Side-chain preferences of an antibody Fv designed against KhpA

The surface covered by the binder spanned a helical face, the neighbouring strands and the C-terminal tail of KhpA, an RNA-binding protein from Bacillota. The binder was an antibody Fv, numbered here sequentially along each chain. All structures and binding effects described below were inferred by computation, and none was observed experimentally.

Target sequence: MLELIKFVVGTFADDPDAAEYEVTENGNAVTVKITLPESDMGKVIGRQGKIAKALRTIVRAGGLKENKKYNIEIAERGEKV

Starting design: VH: QVQLKESGPDLVQPSQTLSLTCTVSGFSMKYVSFHWVRQPPGKGLEWVGTLQFDGDTYYNSALKSRLSISRDTSKNQVFLKLSSLETEDTAMYYCTRALSYGNPSSPMGYWGQGTSVTVSS VL: DIQMTQTTSSLSASLGDRVTFSCRASQDIDDYLNWYQQKPDGTVKLLIFYAYSLASGVPSRFSGSGSGTDYSLTIANLEQEDFATYFCQQSYSEVWTFGSGTKLEIK

Structure prediction before any mutation:
């Protein structure tokens, strides 16, 4: 699933090499955190979140074949935590 | 740091309109959802409503007719308006931000300290 | 609206104990179930999201379990800081709801 996520994000992002990916697993739950520069947030999220929703839907369905539940988190680079 | 701070009056009268402001810093307001949550004295947490990242709003069914949530991105502020106040609206009010950008189902990852509101004659 | 039921209003436990909190949804919520901790001073933080995932900075003694309508939060090896109130909340629908909360008290 991570390779599919990178492919989709890289297709919509202007700077795909700036995207950062962090994978966290807890049992069958897999969280993929995608950190994007501000300029790519709108491109990957899409109007009304439609691109991000489509990605979440496909990855969730594909993950079931691996017996995994995938969740995608999107974060902005430079956000101070 | 991601910060959220609620402000507004601590005492209001029934039938008036409650106006609360959440001032945010340390992140871009674009593409992230905000929520208001309240807690009456001695009771549990109650979701008040959501200003979703796309501009859509969703409200607690019991409050929907009296409730408005909006923002001013130029001022880094989110607003809560609750009209026709009743004594049952007495609560601690929290401003929250979604953990994840662009996700309608994201949990509330960041919470303000809350502001206390009393509705009393 | 989806009702979230936490039937136990309070639990008593000692340091080092293992405790489990229960939460039931009135319909299948597909693991869109989150757990929050409220300290006595009123501060609230996210503990577990999507039923299983630990929020940043949350110790591994916290874990989530369950599916469908029935979910649980477990704290192993209780510490002083864990004595607080725990709320479940569903983010499945457009209208969000919390359970009534379970207070964890020191025995």
């Amino acid at each position: 699933m991570l390779e599919l996520i990178k492919f989709v994000v890289g297709t919509f992002a202007d700077d795909p090499d700036a995207a950062e990916y962090e994978v966290t697993e807890n049992g069958n739950a897999v969280t993929v955190k995608i950190t994007l520069p501000e300029s790519d947030m709108g491109k990957v999220i899409g109007r009304q979140g439609k691109i991000a929703k489509a990605l979440r839907t496909i990855v969730r369905a594909g993950g079931l074949k691996e017996n995994k539940k995938y969740n995608i988190e999107i974060a902005e680079r430079g956000e101070k935590v | 740091q991601v910060q959220l701070k609620e402000s507004g009056p601590d005492l209001v009268q029934p039938s008036q309109t409650l106006s609360l402001t959440c001032t945010v810093s340390g992140f871009s307001m674009k593409y992230v959802s905000f929520h208001w949550v309240r807690q009456p004295p001695g009771k549990g947490l109650e979701w008040v409503g959501t200003l979703q990242f796309d501009g859509d709003t969703y409200y607690n069914s019991a409050l929907k007719s009296r409730l408005s949530i909006s923002r001013d991105t130029s001022k880094n502020q989110v607003f809560l308006k609750l009209s026709s106040l009743e004594t049952e609206d007495t609560a601690m009010y929290y401003c929250t931000r979604a953990l994840s950008y662009g996700n309608p189902s994201s949990p509330m990852g960041y919470w303000g300290q809350g502001t206390s509101v009393t509705v009393s004659s | 609206d989806i009702q979230m039921t936490q039937t136990t209003s309070s639990l008593s436990a000692s340091l080092g104990d293992r405790v489990t909190f229960s939460c039931r949804a009135s319909q299948d919520i597909d693991d869109y179930l989150n757990w929050y901790q409220q300290k006595p001073d009123g501060t609230v933080k996210l503990l577990i999201f999507y039923a299983y995932s630990l929020a940043s900075g949350v110790p591994s003694r916290f874990s989530g379990s369950g599916s469908g309508t029935d979910y649980s939060l477990t704290i192993a090896n209780l510490e002083q800081e864990d004595f607080a109130t725990y709320f479940c909340q569903q983010s499945y629908s457009e209208v969000w709801t919390f359970g009534s909360g379970t207070k964890l008290e020191i025995k």

In the starting model, heavy-chain CDR-H3 ran along the target strand around Ile74, while heavy-chain Tyr31 lay against the target's helical Met41, Gly42 and Ile45. The light-chain loops met strand residues including Lys69 and Asn71. Each trial was made on the current lead and compared with it.

The first trial, heavy-chain G102I, replaced a CDR-H3 glycine whose backbone hydrogen-bonded to target Arg56. The mutation was predicted to be strongly unfavorable for binding. No reliable binding arrangement emerged, suggesting that the loop could not accommodate a bulky, branched side chain here.

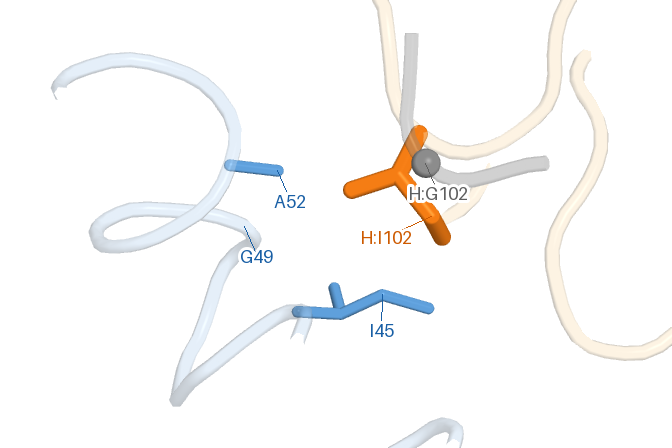
Heavy-chain G102I near target Ile45, Gly49 and Ala52, with the old side chain gray, the new one orange and target residues blue. Here and below, any dashes link polar atoms that lie close in one sampled model; the text follows the consensus of the predictions, so the two can differ.

Heavy-chain F53L altered a CDR-H2 ring that rested on target Gly49. The computed call was worse. Leucine only grazed target Gln48 and Gly49, probably because a flat ring covers an exposed stretch of backbone better than a branched chain does.

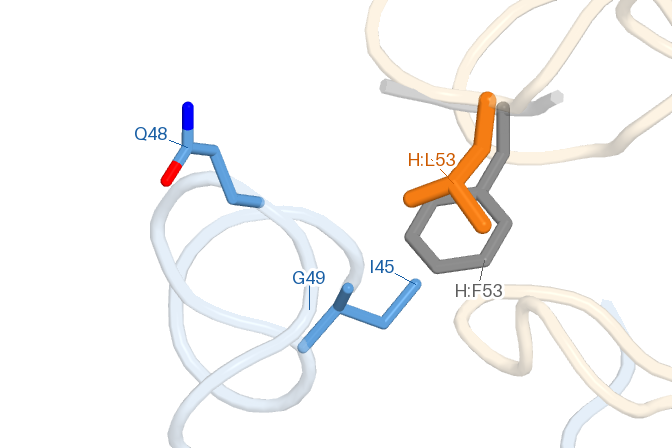
Heavy-chain F53L with target Ile45, Gln48 and Gly49.

In CDR-H3, heavy-chain L99K replaced a leucine in marginal contact with target Glu73. With it applied, predicted binding was enhanced. The lysine lay along Glu73 and formed a salt bridge with it, apparently supplying a complementary charge that leucine lacked. This design became the current lead.

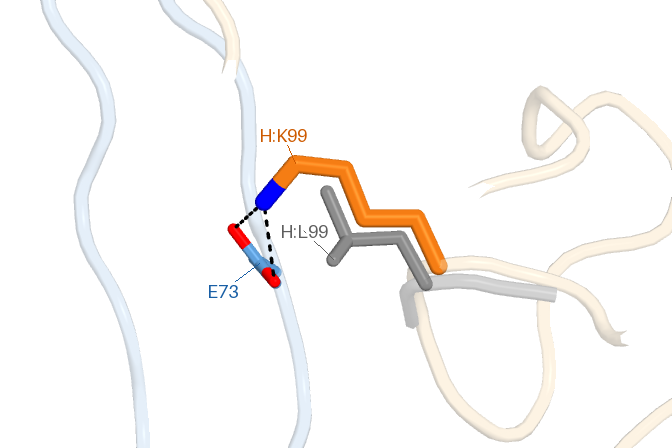
Heavy-chain L99K with target Glu73.

Heavy-chain S28G removed a CDR-H1 side chain that just reached target Glu76. Following the mutation, the modelled complex showed improved binding. Glycine made equally little contact, so the contacts did not explain the gain, although added backbone freedom may have contributed. S28G was carried forward with L99K.

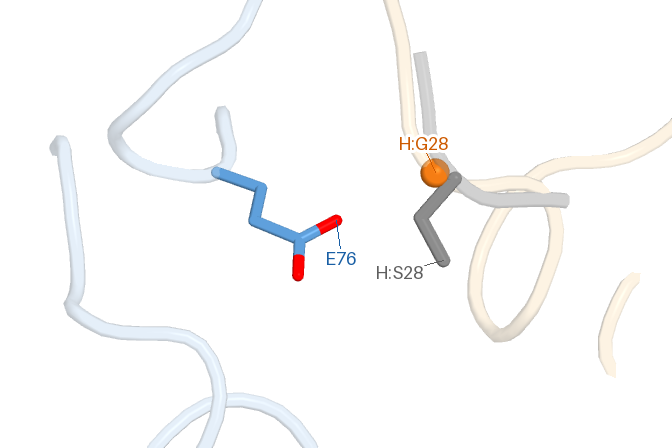
Heavy-chain S28G with target Glu76.

Heavy-chain K99L then restored leucine in place of the lysine paired with target Glu73. This was predicted to be unfavorable for binding. Leucine still touched Glu73, but the salt bridge was gone, and light-chain contacts with target Arg60 rearranged. The reversal supported the inference that charge mattered here, and Lys99 was retained.

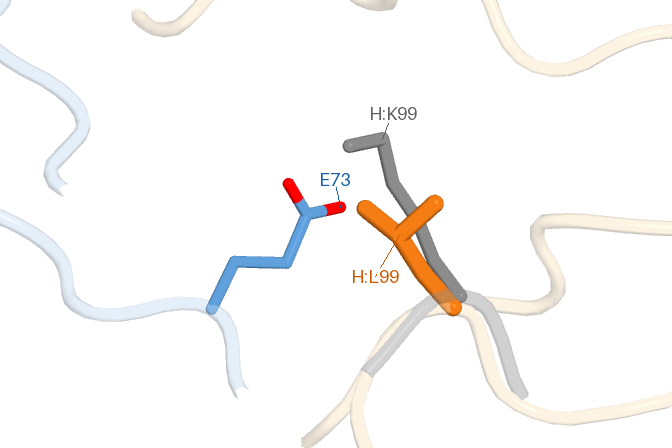
Heavy-chain K99L with target Glu73.

Heavy-chain G102A added only a methyl group to the glycine bonded to target Arg56. The computed call was much worse. Alanine kept the backbone hydrogen bond and touched target Ile45, but heavy-chain Gly26 and Phe27 lost their hold on the target's tail. Together with the isoleucine result, this suggested that the position needed either the small size or the backbone flexibility of glycine.

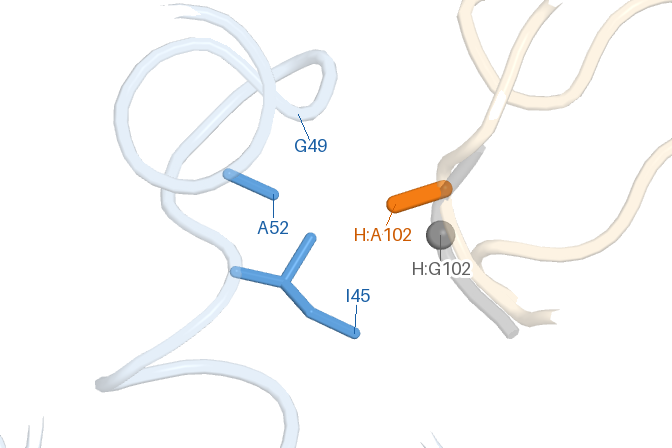
Heavy-chain G102A with target Ile45, Gly49 and Ala52.

At the base of CDR-H3, heavy-chain R97V replaced an arginine that formed a salt bridge with target Glu79. With it applied, predicted binding was sharply reduced. Valine found no stable partner, the binder shifted, and heavy-chain Val2, Gly26 and Phe27 lost contacts with target Glu79 and Lys80. The arginine had probably anchored the tail against these residues.

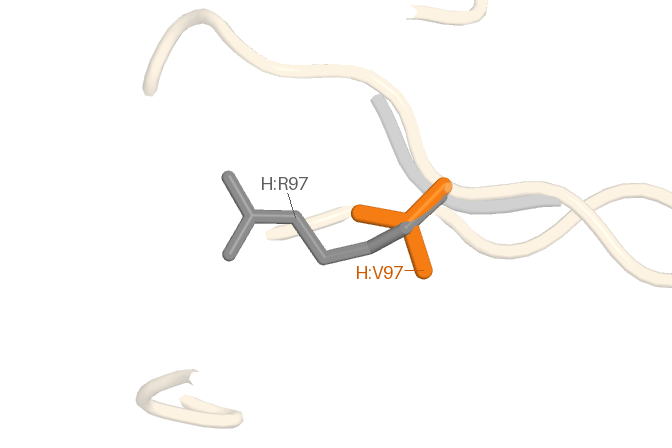
Heavy-chain R97V, with the old binder laid onto the new pose and no target residue close enough to be drawn.

Heavy-chain K30L changed a CDR-H1 lysine that had no persistent contact with the target. Following the mutation, the modelled complex showed severely impaired binding. Leucine also stayed unengaged, yet heavy-chain Gly26 and Phe27 released the tail and heavy-chain Phe53 moved from target Gln48 toward Lys53. Direct contacts offered no explanation; the lysine may have supported the loop's shape or attracted target Glu38 from a distance.

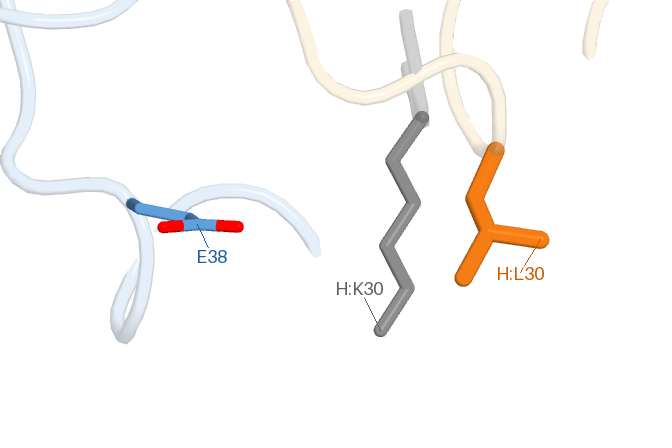
Heavy-chain K30L with target Glu38.

Heavy-chain Y110F removed the hydroxyl from a CDR-H3 tyrosine lying at the fringe of target Glu79. It was predicted to be neutral for binding. Phenylalanine brushed target Glu79 and Val81, so the hydroxyl seemed to contribute little. The current lead was kept.

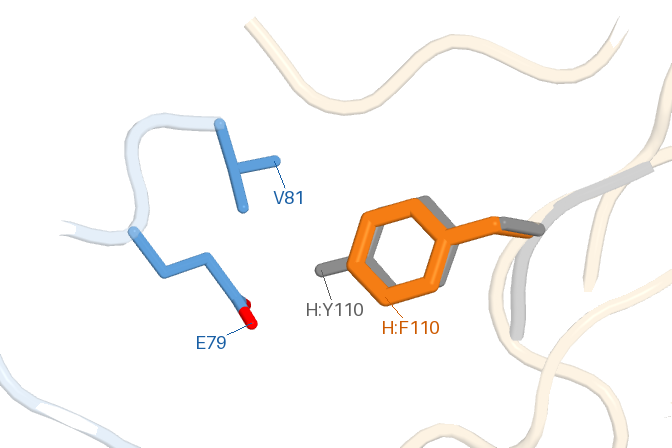
Heavy-chain Y110F with target Glu79 and Val81.

Heavy-chain N103L replaced a CDR-H3 asparagine that leaned on target Arg56. The computed call was better. Leucine settled among target Ala52, Lys53, Arg56 and Ile72, while neighbouring heavy-chain Pro104 gained contact with Lys53 and a backbone hydrogen bond to Arg56. Although lysine and arginine end in charges, their hydrocarbon stems can line a nonpolar pocket, which probably suited leucine better than an amide. N103L joined L99K+S28G in the current lead.

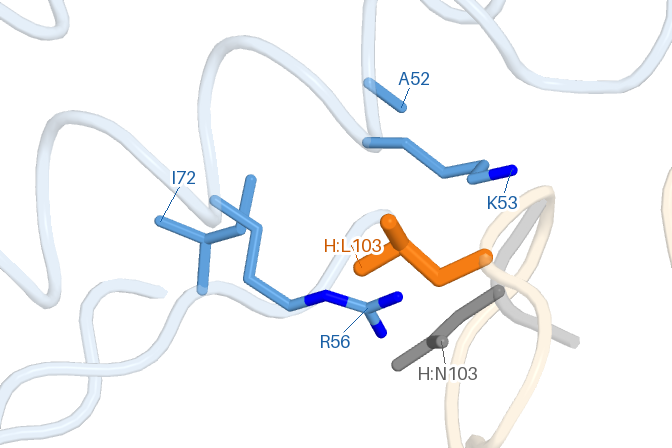
Heavy-chain N103L with target Ala52, Lys53, Arg56 and Ile72.

Heavy-chain F53R exchanged the ring that now covered target Gln48 and Gly49 for a long, charged side chain. With it applied, predicted binding was greatly reduced. Arginine reached target Ile45 and the backbone of Gly46 instead, and light-chain Tyr32 lost contact with target Arg60. As with leucine, the likely cost was the loss of a flat cover for the loop, perhaps compounded here by nearby positive charge on the target.

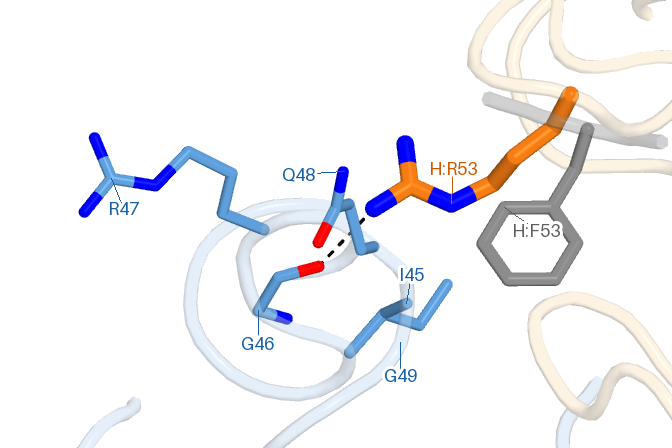
Heavy-chain F53R with target Ile45, Gly46, Arg47, Gln48 and Gly49.

In CDR-L2, light-chain Y52E replaced a tyrosine that lay against target Lys69. Following the mutation, the modelled complex showed essentially unchanged binding. Glutamate kept the contact and added a salt bridge, while light-chain Ser53 lost its hydrogen bond to target Asn71. The changes may have offset one another, particularly as light-chain Asp31 already offered Lys69 a negative charge. The tyrosine was retained.

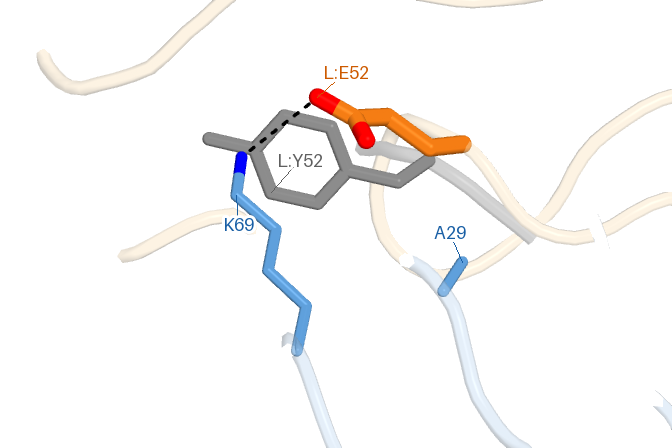
Light-chain Y52E with target Ala29 and Lys69.

Heavy-chain S100N enlarged a CDR-H3 serine that touched target Glu73 and hydrogen-bonded to the backbone of target Ile74. This was predicted to be highly unfavorable for binding. Asparagine stayed against Glu73 but did not make the hydrogen bond, which apparently depended on the short reach of the serine hydroxyl.

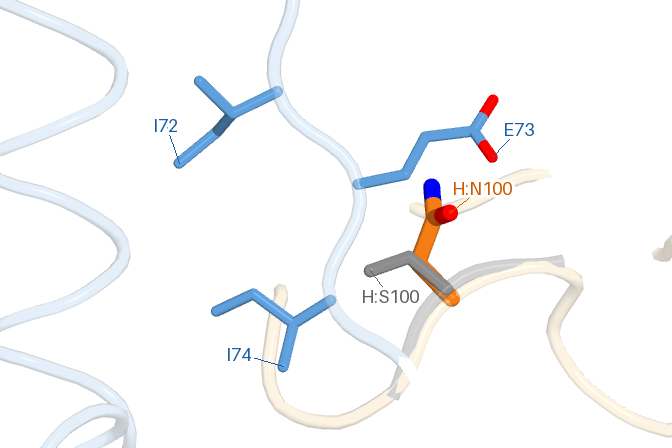
Heavy-chain S100N with target Ile72, Glu73 and Ile74.

Heavy-chain Y101R replaced a tyrosine that contacted target Met41, Ile74, Ala75 and Glu76, paired its backbone with Ile74, and hydrogen-bonded to Glu79. The computed call was no appreciable difference. Arginine preserved the backbone pairing and most of the packing, and formed salt bridges with Glu76 and Glu79. These plausibly did no more than compensate for the lost ring and hydroxyl, and the current lead stood.

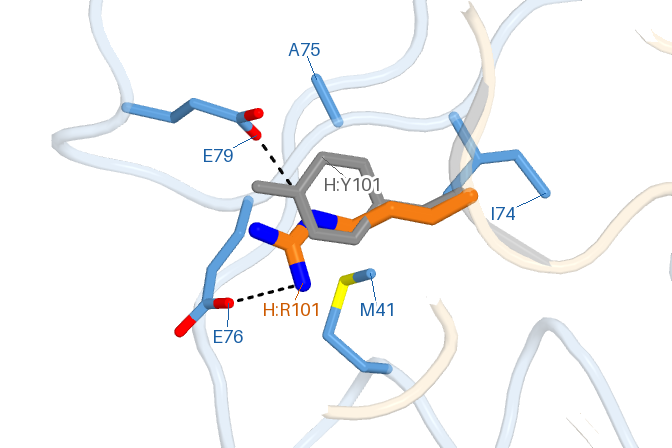
Heavy-chain Y101R with target Met41, Ile74, Ala75, Glu76 and Glu79.

Heavy-chain S100P put a proline in place of the serine bonded to the backbone of target Ile74. With it applied, predicted binding was markedly reduced. Proline still touched target Glu73 but could not donate the hydrogen bond, and contacts with target Glu79 and Gly49 were lost elsewhere. Proline may also have strained the loop, but the missing bond was the defect it shared with asparagine.

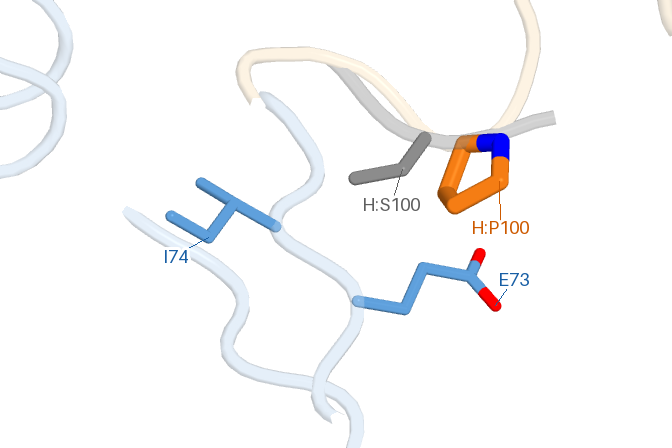
Heavy-chain S100P with target Glu73 and Ile74.

The best design overall carried heavy-chain S28G+L99K+N103L and an unchanged light chain. Its interface was modelled with confidence, and its predicted binding was far better than that of the starting design.

Final design: VH: QVQLKESGPDLVQPSQTLSLTCTVSGFGMKYVSFHWVRQPPGKGLEWVGTLQFDGDTYYNSALKSRLSISRDTSKNQVFLKLSSLETEDTAMYYCTRAKSYGLPSSPMGYWGQGTSVTVSS VL: DIQMTQTTSSLSASLGDRVTFSCRASQDIDDYLNWYQQKPDGTVKLLIFYAYSLASGVPSRFSGSGSGTDYSLTIANLEQEDFATYFCQQSYSEVWTFGSGTKLEIK

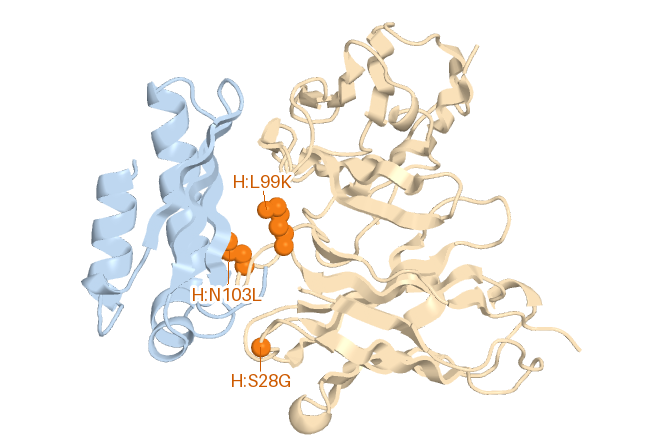
The final complex, with the target pale blue, the binder pale orange and side chains differing from the start shown as orange spheres.

Taken together, the predictions favored an interface carried by heavy-chain CDR-H3, with positive charge facing the target's acidic residues: Arg97 for Glu79 and Lys99 for Glu73. Along the target strand at Ile74, they favored the small hydroxyl of heavy-chain Ser100, followed by a large residue, tyrosine or arginine, at position 101. On the helical side, they favored glycine at heavy-chain position 102, nonpolar leucine at 103 for the pocket between target Ala52 and Ile72, and an aromatic ring at heavy-chain 53 over target Gln48 and Gly49. Heavy-chain Gly28 and Lys30 were preferred for reasons the contacts left open, whereas heavy-chain 110 and light-chain 52 tolerated the substitutions tried. The changes to avoid, according to the models, were adding a side chain at heavy-chain 102, losing the serine's hydrogen bond or the ring at heavy-chain 53, and replacing the basic residues at heavy-chain 30, 97 or 99 with nonpolar ones.